# Nanobody mutations against proteinase inhibitor I42 (chagasin)

The target is proteinase inhibitor I42, chagasin, from Negativicutes.

Target sequence: MKLIDVFESDYGQIIILPMDATLRVFLEEKPSTGYRWQVEGRSNCLKMVSHEFLAKSDPAIGAGGTAVFYFKPVKPGYCSLSLKLWRSWEGDKSIIKQFQIAVSVISG

Starting nanobody, numbered sequentially like the target: QVQLQESGGGLVQAGGSLRLSCAASGNIVSRYIMGWYRQAPGKEREFVAAIGLDGKTLYADSVKGRFTISRDNAKNTVYLQMNSLKPEDTAVYYCASNGPRYWGQGTQVTVSS

All structures and outcomes here are computed predictions, untested by experiment.

## Step 1: I33P

Q: Does binding go down after the I33P mutation?

A: Yes, predicted binding goes down. In the binder's CDR1, Ile33 rests against target Gly12, Ile101 and Ala102. Proline offers less reach and constrains the backbone, which may explain why the variant cannot be placed reliably.

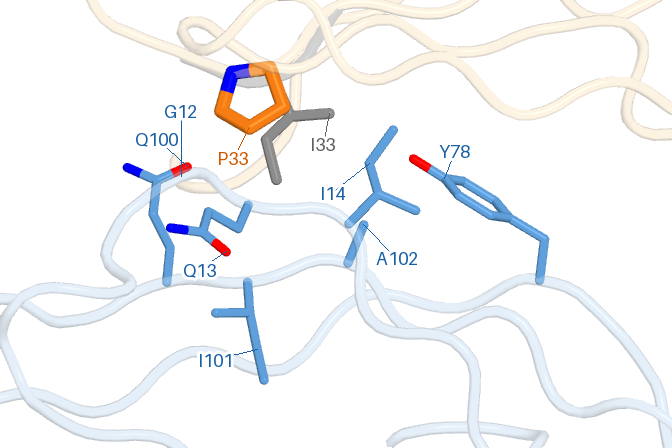
I33P near target Gly12, Ile101 and Ala102, with the old side chain gray, the new one orange and target residues blue. These views use one predicted model apiece and draw its polar contacts as dashes; some don't hold up in repeat predictions, and the text doesn't count them.

## Step 2: R31H, Y32V, G52L, L53S

Q: How does this variant fare against the parent sequence?

A: It is predicted to fare worse, with no dependable binding position. Binder Tyr32 originally meets target Gln100, and Leu53 covers the target's Tyr11–Gly12 loop, while Arg31 and Gly52 only graze the surface. No single mutation can be blamed from this step.

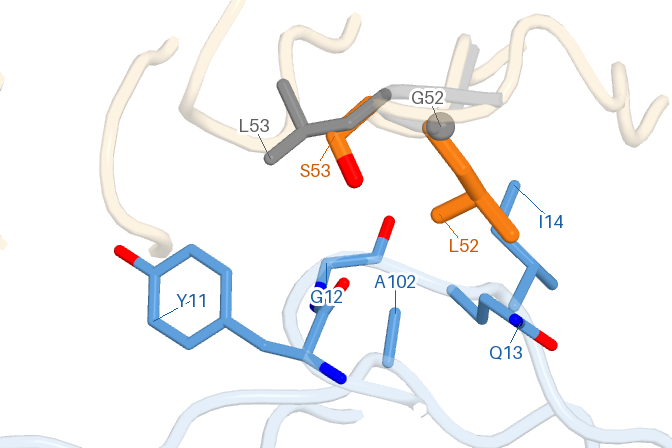
L53S and G52L near target Tyr11, Gly12 and Ile14.

## Step 3: G52L

Q: What does G52L alone do to the interaction?

A: It loosens the modelled interaction and leaves the placement uncertain. Gly52, in CDR2, lies close to target Gly12 and Ile14, probably with too little room for leucine.

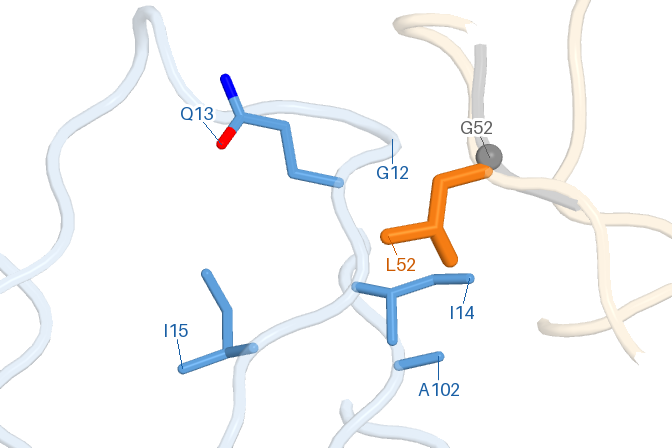
G52L near target Gly12 and Ile14.

## Step 4: R31A, L58Y

Q: What is the net effect of R31A with L58Y?

A: A net loss in predicted binding, with no trustworthy arrangement. Binder Arg31 only brushes the target, but Leu58 in CDR2 sits against its Ile14, Tyr78 and Ser104. Tyrosine may be too bulky there, though its effect is not isolated.

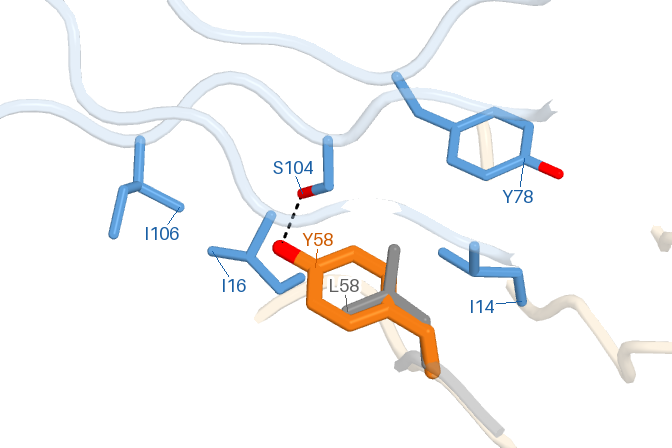
L58Y near target Ile14, Tyr78 and Ser104.

## Step 5: D54A

Q: Should D54A be considered a downgrade?

A: No, the prediction is essentially a lateral move. Asp54 in CDR2 skims target Gln13, and alanine makes no lasting contact, so the acid seems to contribute little. The starting design remains the parent sequence.

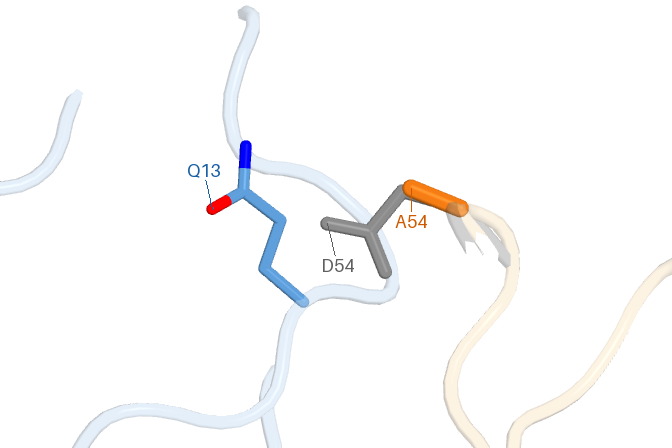
D54A near target Gln13.

## Step 6: A50W

Q: Does A50W damage the interface?

A: No, predicted binding benefits greatly. In CDR2, Ala50 reaches only target Tyr78, whereas tryptophan spreads across Ile14, Tyr78, Cys79, Ala102 and Val103. Its broad ring likely buries a largely nonpolar patch that alanine leaves open. Binder Leu58 also gains target Ile16, while framework Tyr37 loses Tyr78. A50W enters the parent sequence.

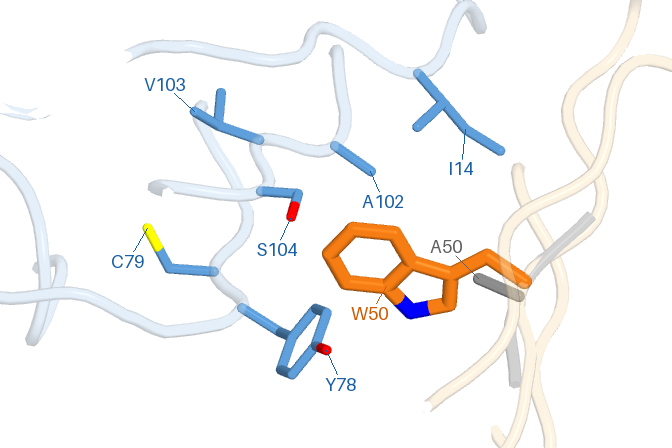
A50W among target Ile14, Tyr78, Cys79, Ala102 and Val103.

## Step 7: R31K, W50A

Q: Does binding drop after R31K and W50A?

A: Yes, predicted binding drops sharply, and the placement becomes unreliable. In the parent sequence, binder Arg31 has a backbone hydrogen bond to target Tyr11. Removing the tryptophan that has just helped so much is the likelier cause, but lysine may contribute.

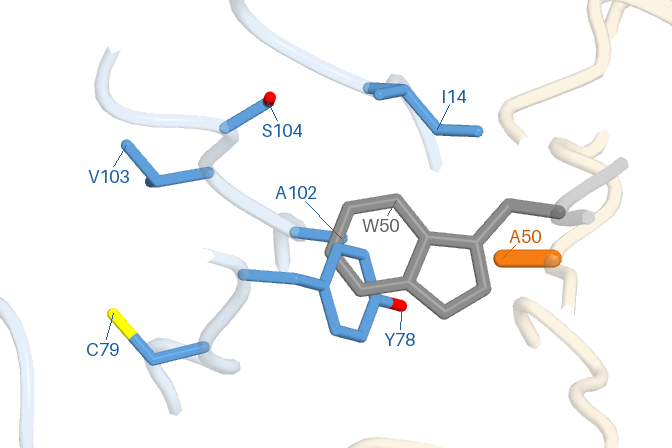
W50A near target Ile14, Tyr78 and Ala102.

## Step 8: G52A, G99A

Q: How does the variant with G52A and G99A compare?

A: It fares better in the prediction. Binder Ala52 settles against target Gln13 and Ile14, where glycine made only glancing contact. In CDR3, Ala99 keeps the backbone hydrogen bond to target Gln100 and now also leans on that residue. Each methyl group plausibly fills a small gap, although their contributions cannot be separated. Both are carried forward.

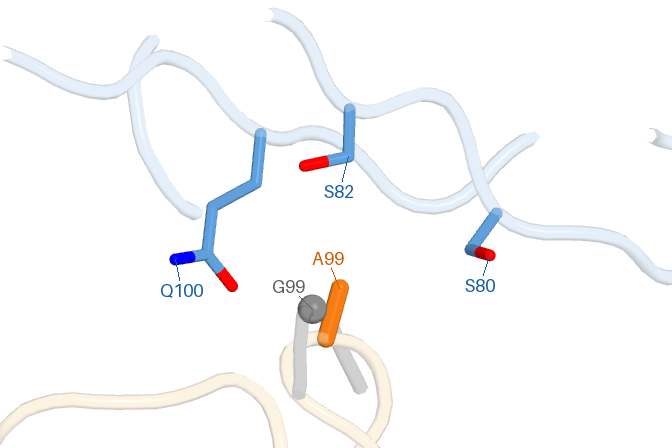
G99A near target Ser80, Ser82 and Gln100.

## Step 9: R31E, L53M, L58Q, P100T

Q: What do these mutations do to the interaction?

A: They loosen the predicted interaction severely, leaving no credible placement. Binder Arg31 and Pro100 are peripheral, but Leu53 covers target Tyr11 and Gly12, and Leu58 meets Ile14, Ile16 and Tyr78. Polar glutamine may suit that greasy patch poorly, though any of these changes could matter.

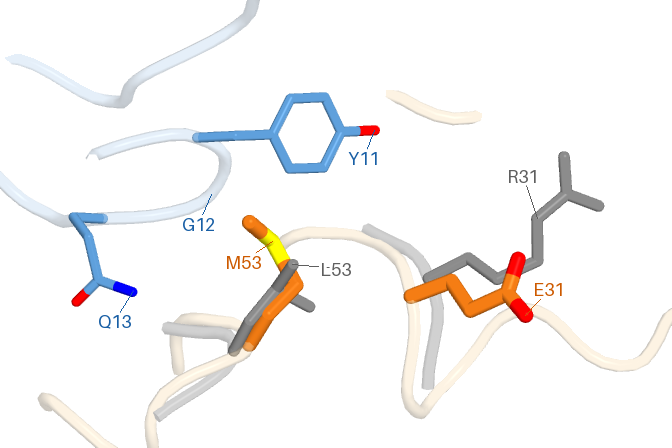
L53M and R31E near target Tyr11, Gly12 and Gln13.

## Step 10: W50M, P100Q

Q: What is the net effect of W50M with P100Q?

A: A large net loss in predicted binding. The binder shifts: its Met50 meets target Cys79, Ser80 and Ala102 but misses Ile14, Tyr78 and Val103. Binder Gln100 makes only faint contacts, and new hydrogen bonds from Tyr32 and Ile33 do not compensate. Flexible methionine probably cannot replace a flat ring, though P100Q may share the blame.

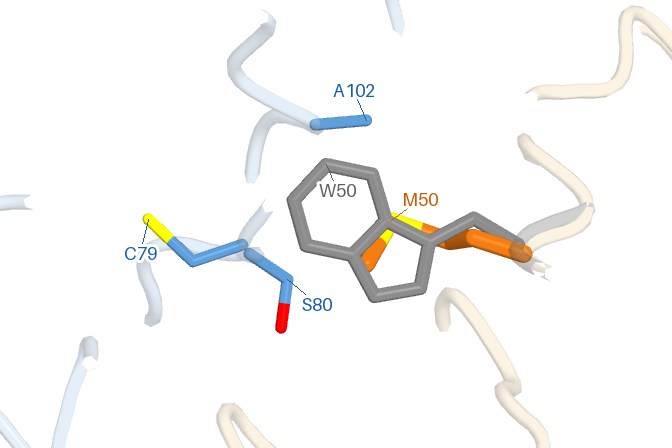
W50M near target Cys79, Ser80 and Ala102.

## Step 11: Y32L, N98E, P100A, R101N

Q: Is this variant a downgrade from the parent sequence?

A: No, it is a predicted upgrade. In CDR3, Asn98 lies against target Ser80 and Ala102; Glu98 gives up Ala102 but hydrogen-bonds to Ser80, whose hydroxyl is a natural partner for a carboxylate. That bond may help, but it is not tested alone.

On the binder, Leu32 touches target Gln100 more lightly than tyrosine did, position 100 stays marginal, and position 101 has no steady contact. Ala99 loses its backbone hydrogen bond. All four mutations join the parent sequence.

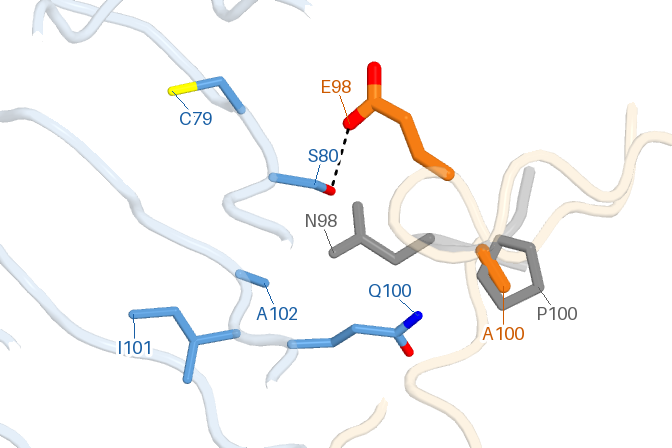
N98E and P100A near target Ser80, Gln100 and Ala102.

## Step 12: W50A

Q: Does W50A by itself harm the interface?

A: Yes, binding is expected to suffer. Of the target patch under tryptophan, alanine retains only Tyr78. Binder Tyr37 regains Tyr78 and Leu58 reaches target Ser104, without making up the difference. This reversal isolates the value of the large ring.

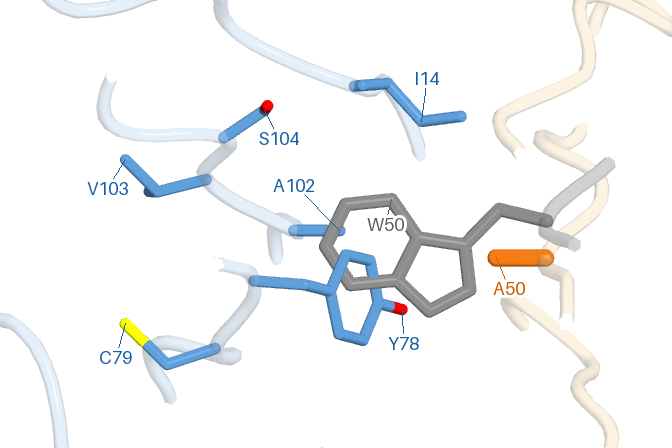
W50A beside target Ile14, Tyr78, Cys79, Ala102 and Val103.

## Step 13: R31H, L53A

Q: Does binding go down after R31H and L53A?

A: Yes, computed binding goes down. Binder Ala53 keeps the backbone-to-backbone hydrogen bond with target Gly12 but no longer reaches Tyr11, and His31 lacks Arg31's backbone bond to Tyr11. Binder Leu32 gains contact with that tyrosine, yet the grip on the loop seems weakened by one or both mutations.

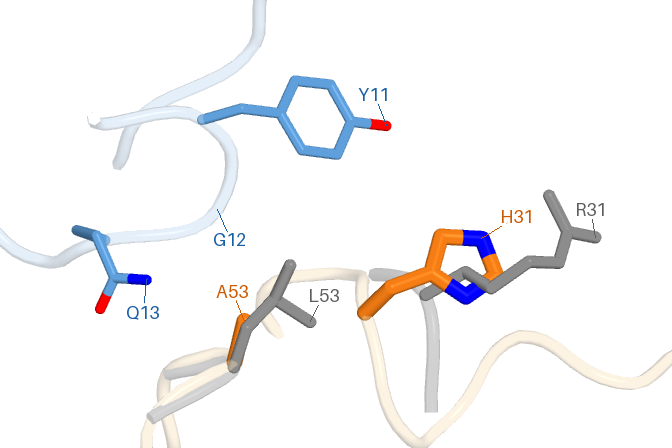
L53A and R31H near target Tyr11 and Gly12.

## Step 14: I33M, W50F

Q: How does the variant with I33M and W50F fare?

A: Far worse, according to the prediction. Binder Phe50 keeps only Ala102 of the target patch, and Met33 trades target Gly12 for Gln100, forming a backbone hydrogen bond there. The nanobody shifts, losing contacts with target Gln13 and Ser80. An aromatic ring alone may not suffice at position 50, although I33M confounds the comparison.

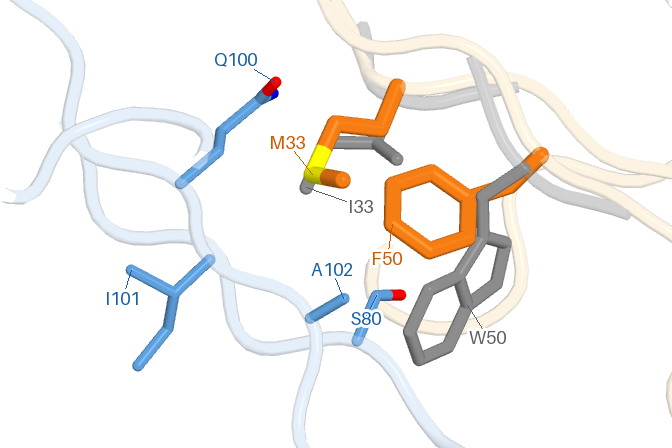
I33M and W50F near target Gln100, Ile101 and Ala102.

## Step 15: L58F

Q: What does L58F do to the interaction?

A: It loosens the predicted interaction. Phenylalanine keeps leucine's contacts with target Ile14 and Tyr78 and adds Ile16 and Ser104, but binder Ala52 and Asp54 lose target Gln13. The larger ring may nudge CDR2 out of place, so wider contact at one position need not help the whole.

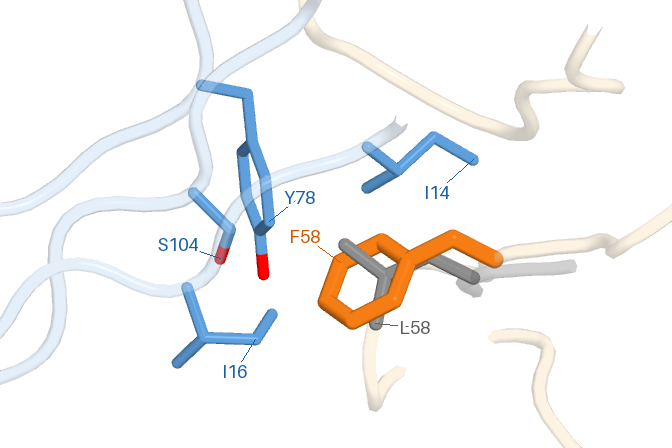
L58F near target Ile14, Ile16, Tyr78 and Ser104.

## Step 16: A52V, L53I

Q: What is the net effect of A52V with L53I?

A: A large net loss in modelled binding. Binder Val52 trades target Gln13 for Gly12, and Ile53 still touches Tyr11 and Gly12 but loses the backbone hydrogen bond. Binder Trp50 also loses target Ile14, and new contacts with target Gln100 and Ser80 do not compensate. Both new side chains branch near the backbone, which may crowd this close-fitting loop.

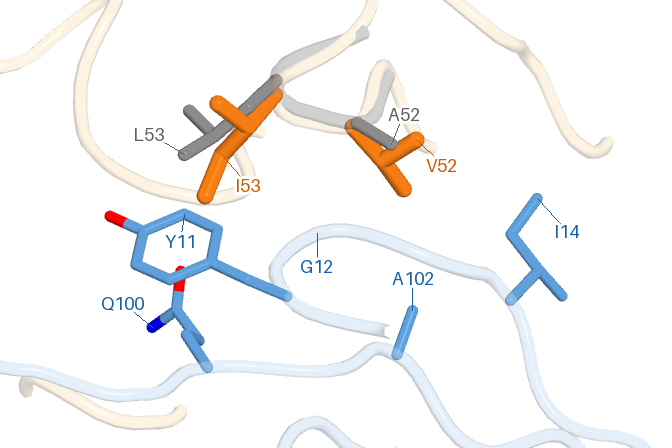
L53I and A52V near target Tyr11, Gly12 and Ile14.

## What this target wants from a binder

The best design comes from step 11 and carries Y32L, A50W, G52A, N98E, G99A, P100A and R101N. It is predicted to bind far better than the start, with a confidently modelled interface.

Final sequence: QVQLQESGGGLVQAGGSLRLSCAASGNIVSRLIMGWYRQAPGKEREFVAWIALDGKTLYADSVKGRFTISRDNAKNTVYLQMNSLKPEDTAVYYCASEAANYWGQGTQVTVSS

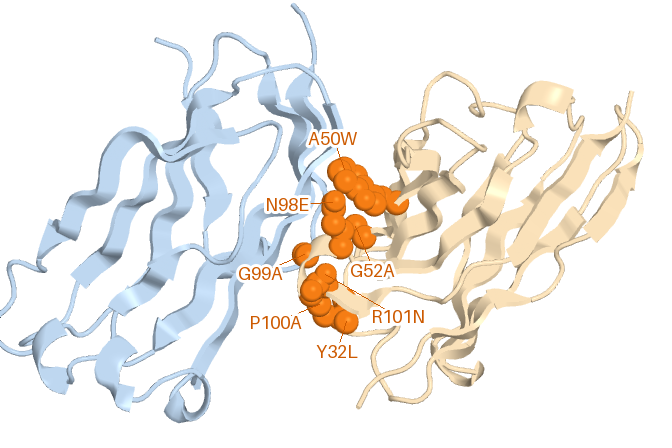
The final complex, with the target pale blue, the binder pale orange and side chains that differ from the start as orange spheres.

Above all, the predictions favor tryptophan at binder position 50, covering the target's strands at Ile14, Tyr78, Cys79, Ala102 and Val103. Around it they favor nonpolar side chains of moderate size: Ile33 against target Gly12, Ile101 and Ala102, and Leu58 against Ile14 and Tyr78, which framework Phe47 also meets.

At the target's Tyr11–Gln13 loop, they favor a small residue at binder position 52 and retaining Leu53 and Arg31 with their backbone hydrogen bonds. In CDR3, Glu98 suits target Ser80 and Ala99 suits target Gln100, though both arrive with other mutations.

The predictions argue against shrinking Trp50, placing proline at 33, adding bulk at 52 or putting an aromatic ring at 58, and less conclusively against branching near the backbone at 52 and 53.